The target is Enterocin A Immunity, from Enterococcaceae.

Target sequence: MKDIKILKTQYQILLDNLIHYGDKSNIPQIQTIKYILNLLDSNPDMTQIKTMNESLYPPRGGLGEFYVWDDDYDKRIDLNEPIDKAKSITWEILMKD

Starting nanobody, numbered sequentially rather than by an antibody scheme: EVQLVESGGGLVQAGGSLRLSCAASGSIPEILAMGWYRQAPGKQRVVVASITTRGAAVYSNSVKGRFTISRDNAKNTVYLQMNSLKPEDTAVYYCWLKDEYLDDYWGQGTQVTVSS

The two are predicted to dock like this:
Amino acid sequence: MKDIKILKTQYQILLDNLIHYGDKSNIPQIQTIKYILNLLDSNPDMTQIKTMNESLYPPRGGLGEFYVWDDDYDKRIDLNEPIDKAKSITWEILMKD
Amino acid sequence: EVQLVESGGGLVQAGGSLRLSCAASGSIPEILAMGWYRQAPGKQRVVVASITTRGAAVYSNSVKGRFTISRDNAKNTVYLQMNSLKPEDTAVYYCWLKDEYLDDYWGQGTQVTVSS
């Protein structure tokens, strides 16, 4: 399915950025995204993936507060644009059902 | 017990090239990424390039198009090909590794000096 391929791409973007720029507080998000990617490769259950995606955004911390900081405003926007898009695209696809 | 050994630094004229390598050894947890940072005299250590185990690379804007990071997963080794070197690239270059626990490990550094 086209949606599964899009989800794989966007979760991989989130995972790569968490690996490059994240810290120990992001370990739960890294683990959850690795698990989501495995489900998308094998036997995707969109209800389960939606629930797991929601868990990435706790009231404090998580992906909702994950931001790559840079003193240079233009660099900061460039670094965060793919992260913000990946958050948005994954959410939009999973909210369809 | 992680050991990072850098090699390939030295003196080169502007416009020249160098290739850095860094091998990781010892009791290594699962590696998530390896890369290079640099520290110029009187400045803070800053990222140059990093690459995840699956091959996703990021570069600082000052080196994009001139430097290429690559890795050999079988050897736990990361490489930095540095082309079109400028005097502003003069720094101590540090190998860096991030493991599955998001712990950071650093090499001792190798001096790169680019003369005019």
């Amino acid at each position: 399915m086209k949606d599964i391929k899009i989800l794989k791409t966007q979760y991989q973007i989130l995972l790569d950025n968490l690996i490059h720029y994240g810290d120990k507080s992001n370990i739960p998000q890294i683990q959850t995204i690795k698990y989501i990617l495995n489900l998308l490769d094998s036997n995707p259950d969109m209800t389960q993936i939606k629930t797991m995606n929601e868990s990435l955004y706790p009231p404090r911390g998580g992906l909702g507060e994950f931001y790559v900081w840079d003193d240079d405003y233009d660099k900061r926007i460039d670094l965060n644009e793919p992260i913000d898009k990946a958050k948005s695209i994954t959410w939009e696809i999973l909210m369809k059902d | 017990e992680v050991q990072l050994v850098e090699s390939g630094g030295g003196l080169v004229q502007a416009g020249g090239s160098l290739r850095l390598s860094c091998a990781a050894s010892g009791s290594i947890p699962e590696i998530l990424a390896m890369g290079w940072y640099r520290q110029a005299p009187g400045k803070q250590r800053v990222v140059v390039a990093s690459i995840t185990t699956r091959g996703a690379a990021v570069y600082s804007n000052s080196v994009k198009g001139r430097f290429t990071i690559s890795r050999d997963n079988a050897k736990n080794t990361v490489y930095l090909q540095m082309n079109s070197l400028k005097p502003e690239d003069t720094a101590v270059y540090y190998c860096w590794l991030k493991d599955e626990y998001l712990d950071d490990y650093w090499g001792q550094g190798t001096q790169v000096t680019v003369s005019s």

All structures and binding effects described here are predicted by computation, not measured.

The first candidate carries L102->F in the binder's CDR3, and computed binding goes up. Leucine lies against the target's D23, K24, I27 and I30; phenylalanine keeps these neighbours and also reaches G22. The broader ring probably covers this partly hydrophobic patch more fully. Elsewhere, binder E30 gains a salt bridge to target K34, while hydrogen bonds from binder K98 to target G22 and from binder Y101 to target K24 disappear. This becomes the best design so far, on which new candidates are built.

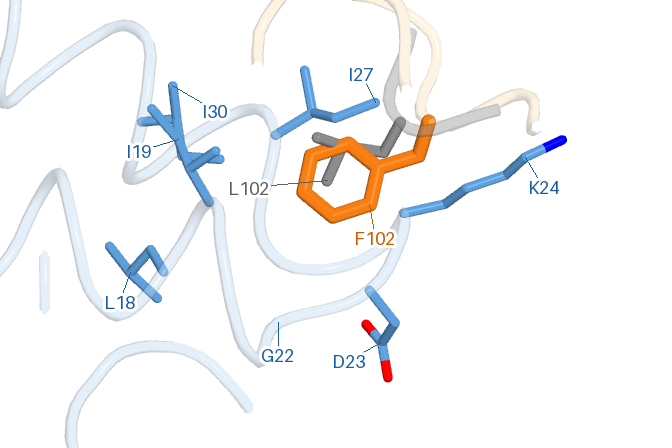
L102->F is shown with target G22, D23, K24, I27 and I30, the old side chain in gray, the new one in orange and the target's residues in blue. Only one of the repeated predictions is pictured each time, with dashes for its possible hydrogen bonds; the text counts only contacts that most of the models share.

Next comes V58->W in CDR2, which is expected to reduce affinity sharply. Tryptophan touches target H20, as valine does, but its neighbours suffer: binder T52 loses its contact with H20, and binder A56 loses its backbone hydrogen bond to it. A new hydrogen bond from T52 to target D16 does not compensate. The bulky indole seems to disturb the fit around the histidine.

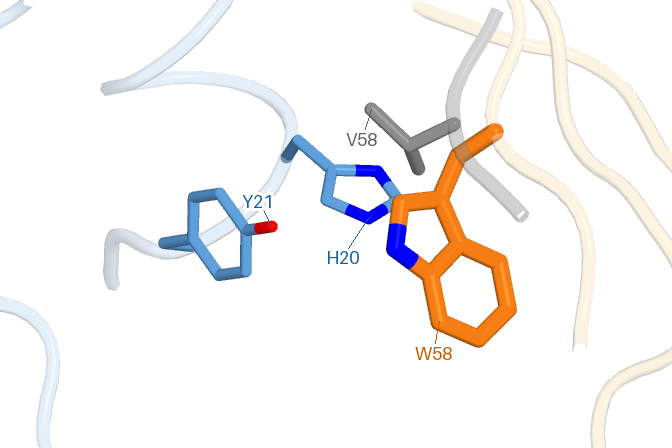
V58->W is shown beside target H20 and Y21.

With A56->K, also in CDR2, computed binding goes down. Like alanine, lysine rests against target D16 and bonds to target H20 through its backbone, and binder T52 again gains a hydrogen bond to D16. A positive charge beside an aspartate looks attractive, but no salt bridge forms. The contacts do not explain the loss.

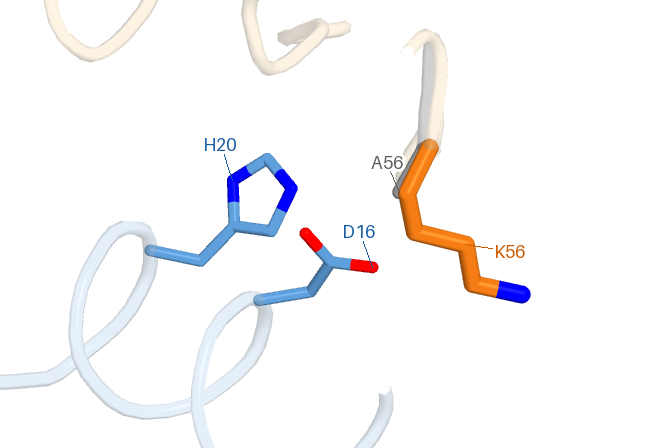
A56->K is shown beside target D16 and H20.

The substitution V58->I leaves computed binding about level. Isoleucine preserves valine's contact with target H20 and extends to target Y21. Both side chains are hydrophobic and branch at the beta carbon, which may make them interchangeable here. The added contact brings no clear benefit, so valine stays.

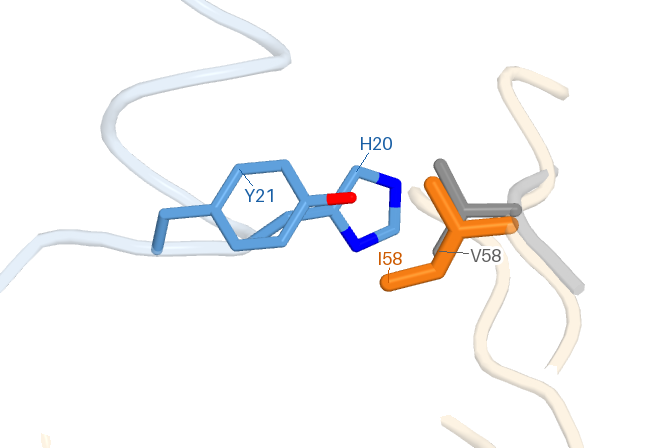
V58->I appears with target H20 and Y21.

The pair V58->L/Y101->D is expected to reduce affinity. Leucine, like isoleucine, touches both H20 and Y21 of the target. In CDR3, position 101 only grazes target K24 and I27, whether it holds tyrosine or aspartate. Leucine's different branching or the new negative charge could be responsible, but the two effects cannot be separated.

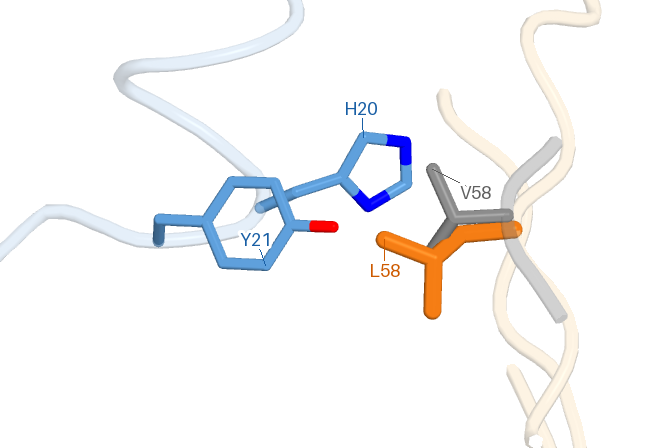
V58->L is drawn next to target H20 and Y21.

When CDR2 takes S50->Y, computed binding goes down steeply. Serine makes a hydrogen bond to target H20, whereas the tyrosine variant cannot be placed reliably on the target, so its contacts are unknown. One plausible reading is that a wide, rigid ring has no room at this site.

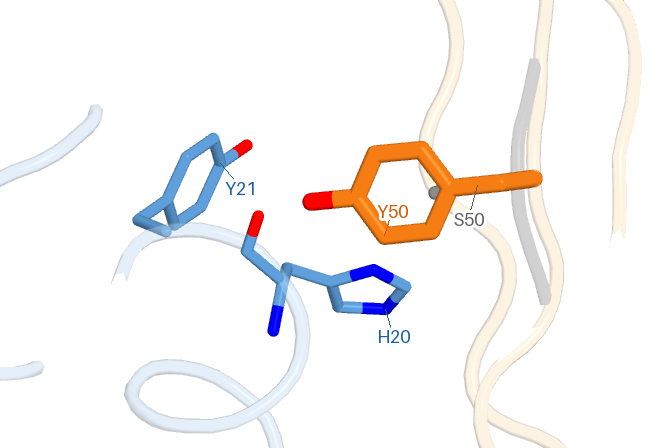
S50->Y is laid onto the earlier design's pose, with target H20 and Y21.

Another CDR2 substitution, R54->S, is expected to enhance affinity. In the best design so far, arginine merely leans on target Q12, without the salt bridge to target D16 that it has in the starting design. Serine forms hydrogen bonds to both, and binder T52 gains one to D16. A short side chain may let the loop settle more closely against the target helix. S54 is carried forward alongside F102.

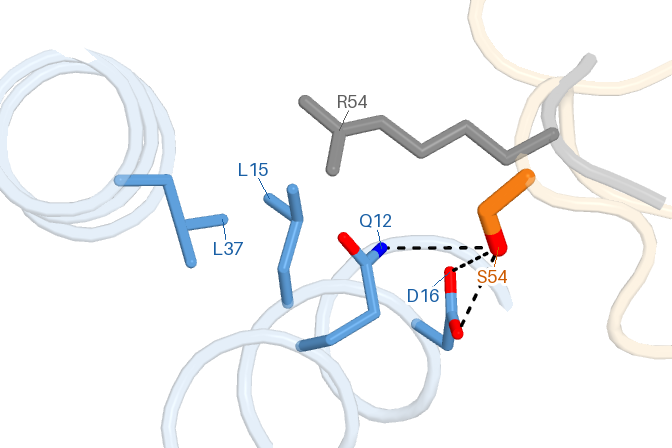
R54->S is shown with target Q12, L15, D16 and L37.

Back in CDR3, F102->S sends computed binding far down. Serine still meets target K24 and I27 but gives up phenylalanine's contacts with G22, D23 and I30. The backbone hydrogen bond from binder Y101 to target K24 returns, yet it appears a poor exchange for the nonpolar surface that the ring buries.

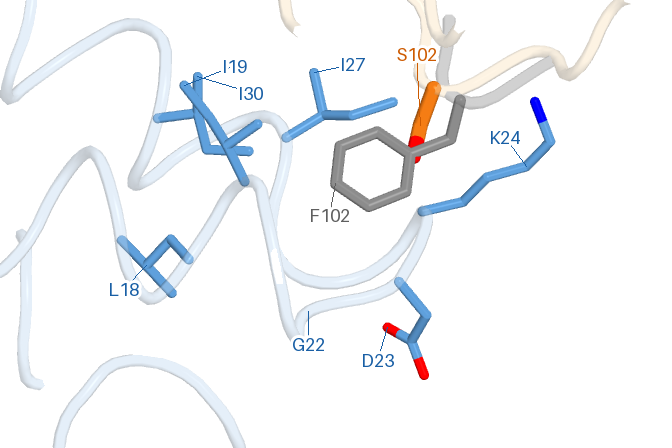
F102->S appears among target G22, D23, K24, I27 and I30.

At the next position, D103->S makes little difference to predicted affinity. Aspartate forms a salt bridge with target K24, while serine has no lasting contact with the target. The ion pair apparently contributes little, as often happens when water competes for both charges. With nothing gained, D103 is retained.

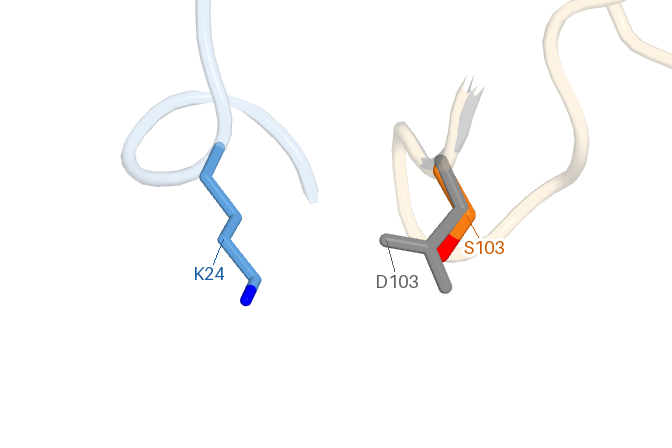
D103->S is shown beside target K24.

For S54->R/A56->S, computed binding goes down. Arginine replaces serine's hydrogen bonds with a contact on target Q12 and a salt bridge to target D16. Serine at 56 keeps alanine's contacts and adds a hydrogen bond to target H20. The earlier comparison at position 54 makes arginine the likelier cause, although this pair alone cannot establish that.

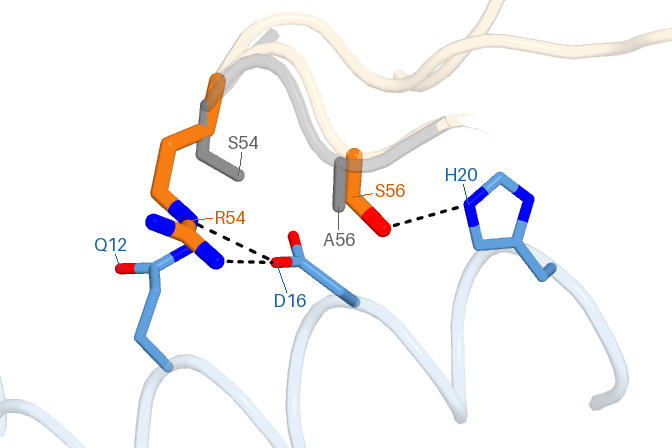
S54->R/A56->S is drawn with target Q12, D16 and H20.

The candidate with S54->L is expected to bind less tightly. Leucine lies across target Q12, L15 and D16, but its side chain cannot make serine's hydrogen bonds to Q12 and D16. Since leucine and arginine differ in chemistry and both fall short of serine, their bulk may be the shared problem.

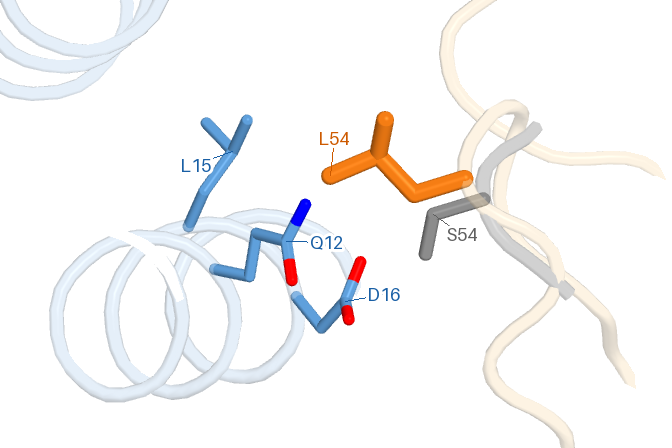
S54->L appears with target Q12, L15 and D16.

The substitution V58->N lowers computed binding. Asparagine remains against target H20 and adds hydrogen bonds to H20 and Y21, which valine's side chain cannot make. An amide must shed water to form such bonds, and here they may not repay that cost. A compact nonpolar group seems to suit the site better.

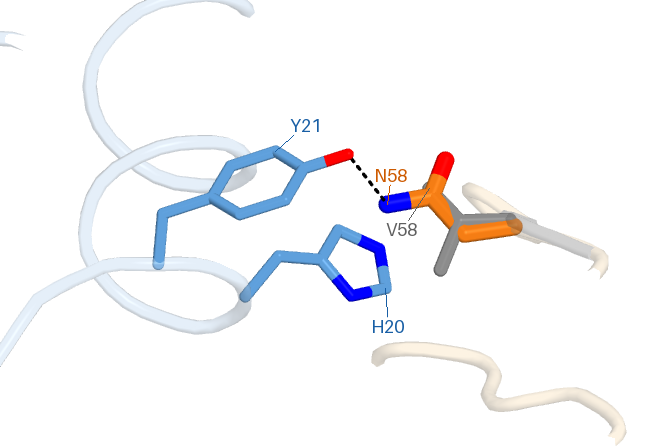
V58->N is shown next to target H20 and Y21.

Changing CDR1 and CDR2 together with E30->V/S50->K is expected to enhance affinity. Valine at 30 gives up glutamate's salt bridge and hardly reaches target K34. Lysine at 50 takes over from serine as a partner of target H20, forming a hydrogen bond to its backbone. A slender, flexible lysine might fit where tyrosine apparently cannot, but neither substitution is tested alone, so the credit belongs to the pair. Both enter the best design so far.

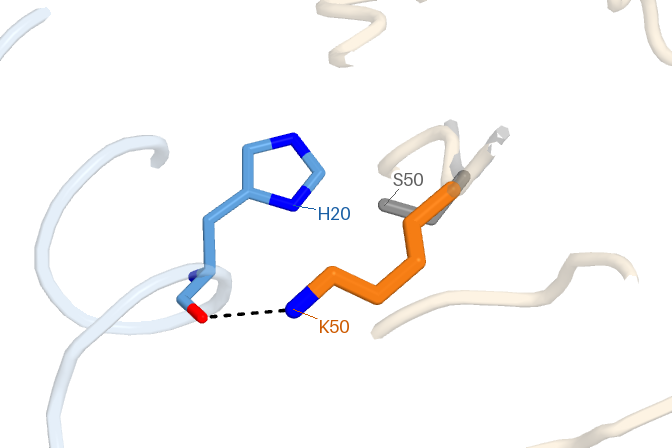
S50->K is drawn beside target H20.

With S54->G, computed binding holds roughly steady. Glycine loses serine's hydrogen bonds to target Q12 and D16 and only brushes these residues. This refines the lesson of position 54: because glycine matches serine while arginine and leucine do worse, small size probably matters more than the hydroxyl's bonds. Serine remains in place.

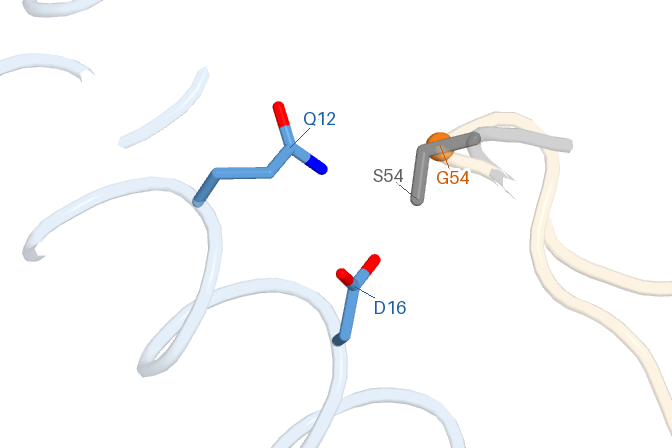
S54->G is shown with target Q12 and D16.

In CDR3, Y101->I is expected to leave affinity much as it is. Both tyrosine and isoleucine make only glancing contact with target K24 and I27, so there seems to be little to lose by removing the ring. The substitution is not adopted.

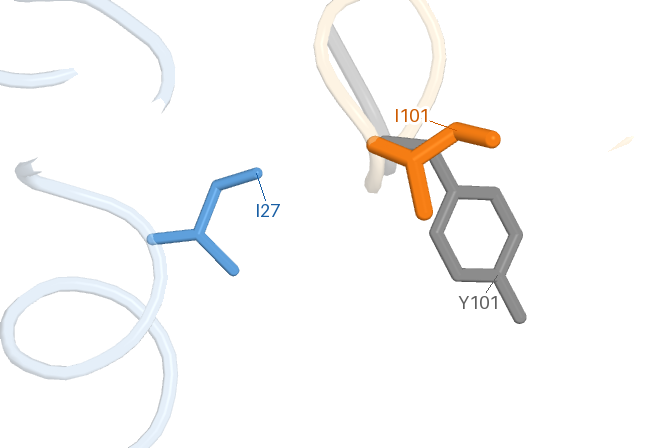
Y101->I appears beside target I27.

Its neighbour F102->Q brings a large drop in computed binding. Glutamine still touches target D23, K24, I27 and I30, losing only G22. It even adds a hydrogen bond to the backbone of D23, and binder Y101 regains its backbone bond to K24. Taken with leucine and serine, this suggests that reaching the patch is not enough, and that it rewards a broad hydrophobic face.

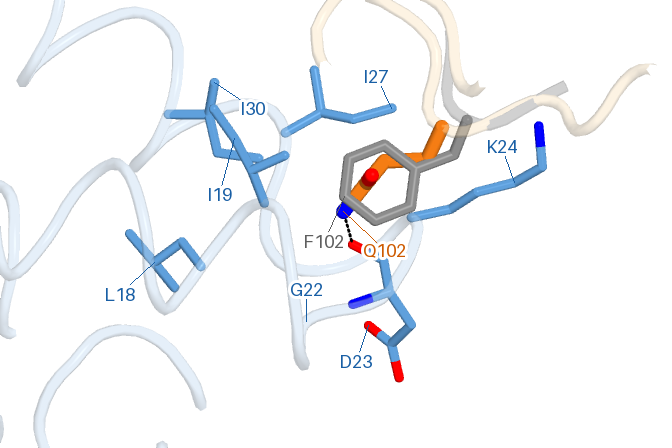
F102->Q is drawn among target G22, D23, K24, I27 and I30.

After Y101->F, computed binding is essentially unchanged. Without the hydroxyl, the ring still sits at the fringe of target K24 and I27. As with isoleucine, the side chain appears to contribute little, and tyrosine is kept.

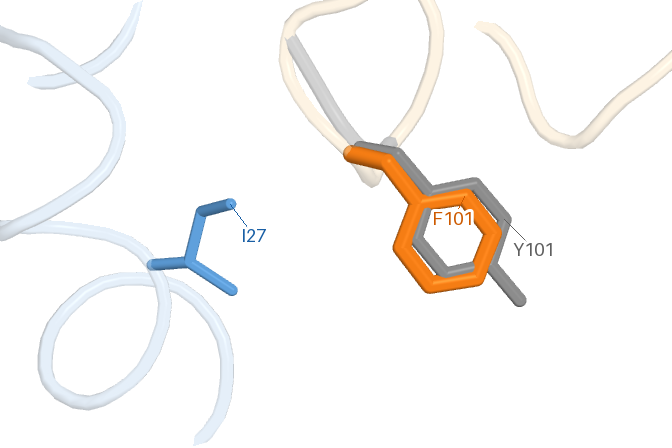
Y101->F is shown next to target I27.

On its own, A56->S has no clear effect on predicted affinity. Serine retains alanine's contact with target D16 and its backbone bond to target H20, and adds a further hydrogen bond to H20 to no evident advantage. This supports the inference that arginine causes the loss in S54->R/A56->S. Alanine stays.

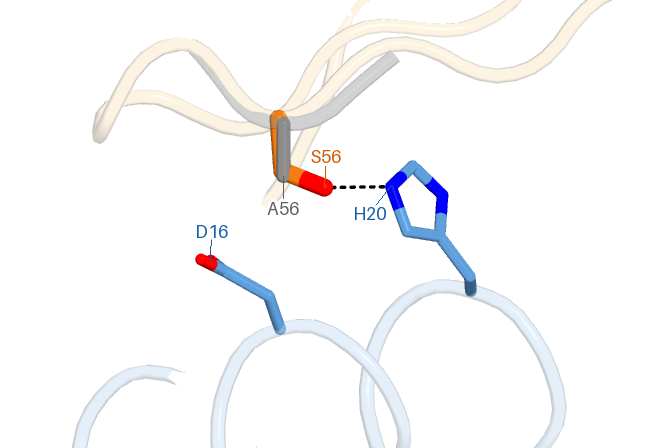
A56->S appears with target D16 and H20.

The best design overall carries E30->V/S50->K/R54->S/L102->F. Its computed binding is far above that of the starting nanobody, and its interface is predicted with confidence.

Final sequence: EVQLVESGGGLVQAGGSLRLSCAASGSIPVILAMGWYRQAPGKQRVVVAKITTSGAAVYSNSVKGRFTISRDNAKNTVYLQMNSLKPEDTAVYYCWLKDEYFDDYWGQGTQVTVSS

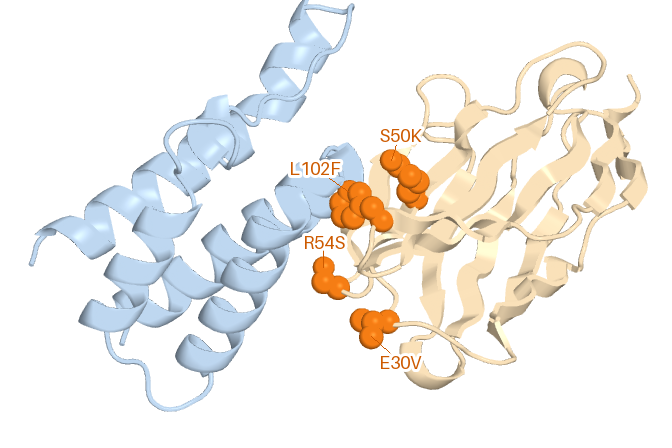
The whole final complex is shown with the target in pale blue, the binder in pale orange and the side chains that differ from the start as orange spheres.

The predictions favor a binder that holds two neighbouring areas of this target. At the patch formed by target G22, D23, K24, I27 and I30, they call for a large hydrophobic side chain at binder position 102. Phenylalanine is the best of those tried, and polar serine or glutamine is very costly. Nearby, binder position 101 accepts tyrosine, phenylalanine or isoleucine, and the salt bridge from binder D103 seems dispensable.

Along the target helix bearing Q12, D16, I19 and H20, the predictions mostly favor compact CDR2 side chains: serine or glycine at 54, alanine or serine at 56, and valine or isoleucine at 58. Lysine at binder position 50, reaching the backbone of target H20, is favored in combination with valine at 30. Binder L32, T52 and K98 also contact this helix, though their importance is untested.

The choices to avoid are tyrosine at 50, arginine or leucine at 54, lysine at 56, and tryptophan or asparagine at 58. Across both areas, computed binding appears to depend more on a side chain's fit and polarity than on added hydrogen bonds or salt bridges.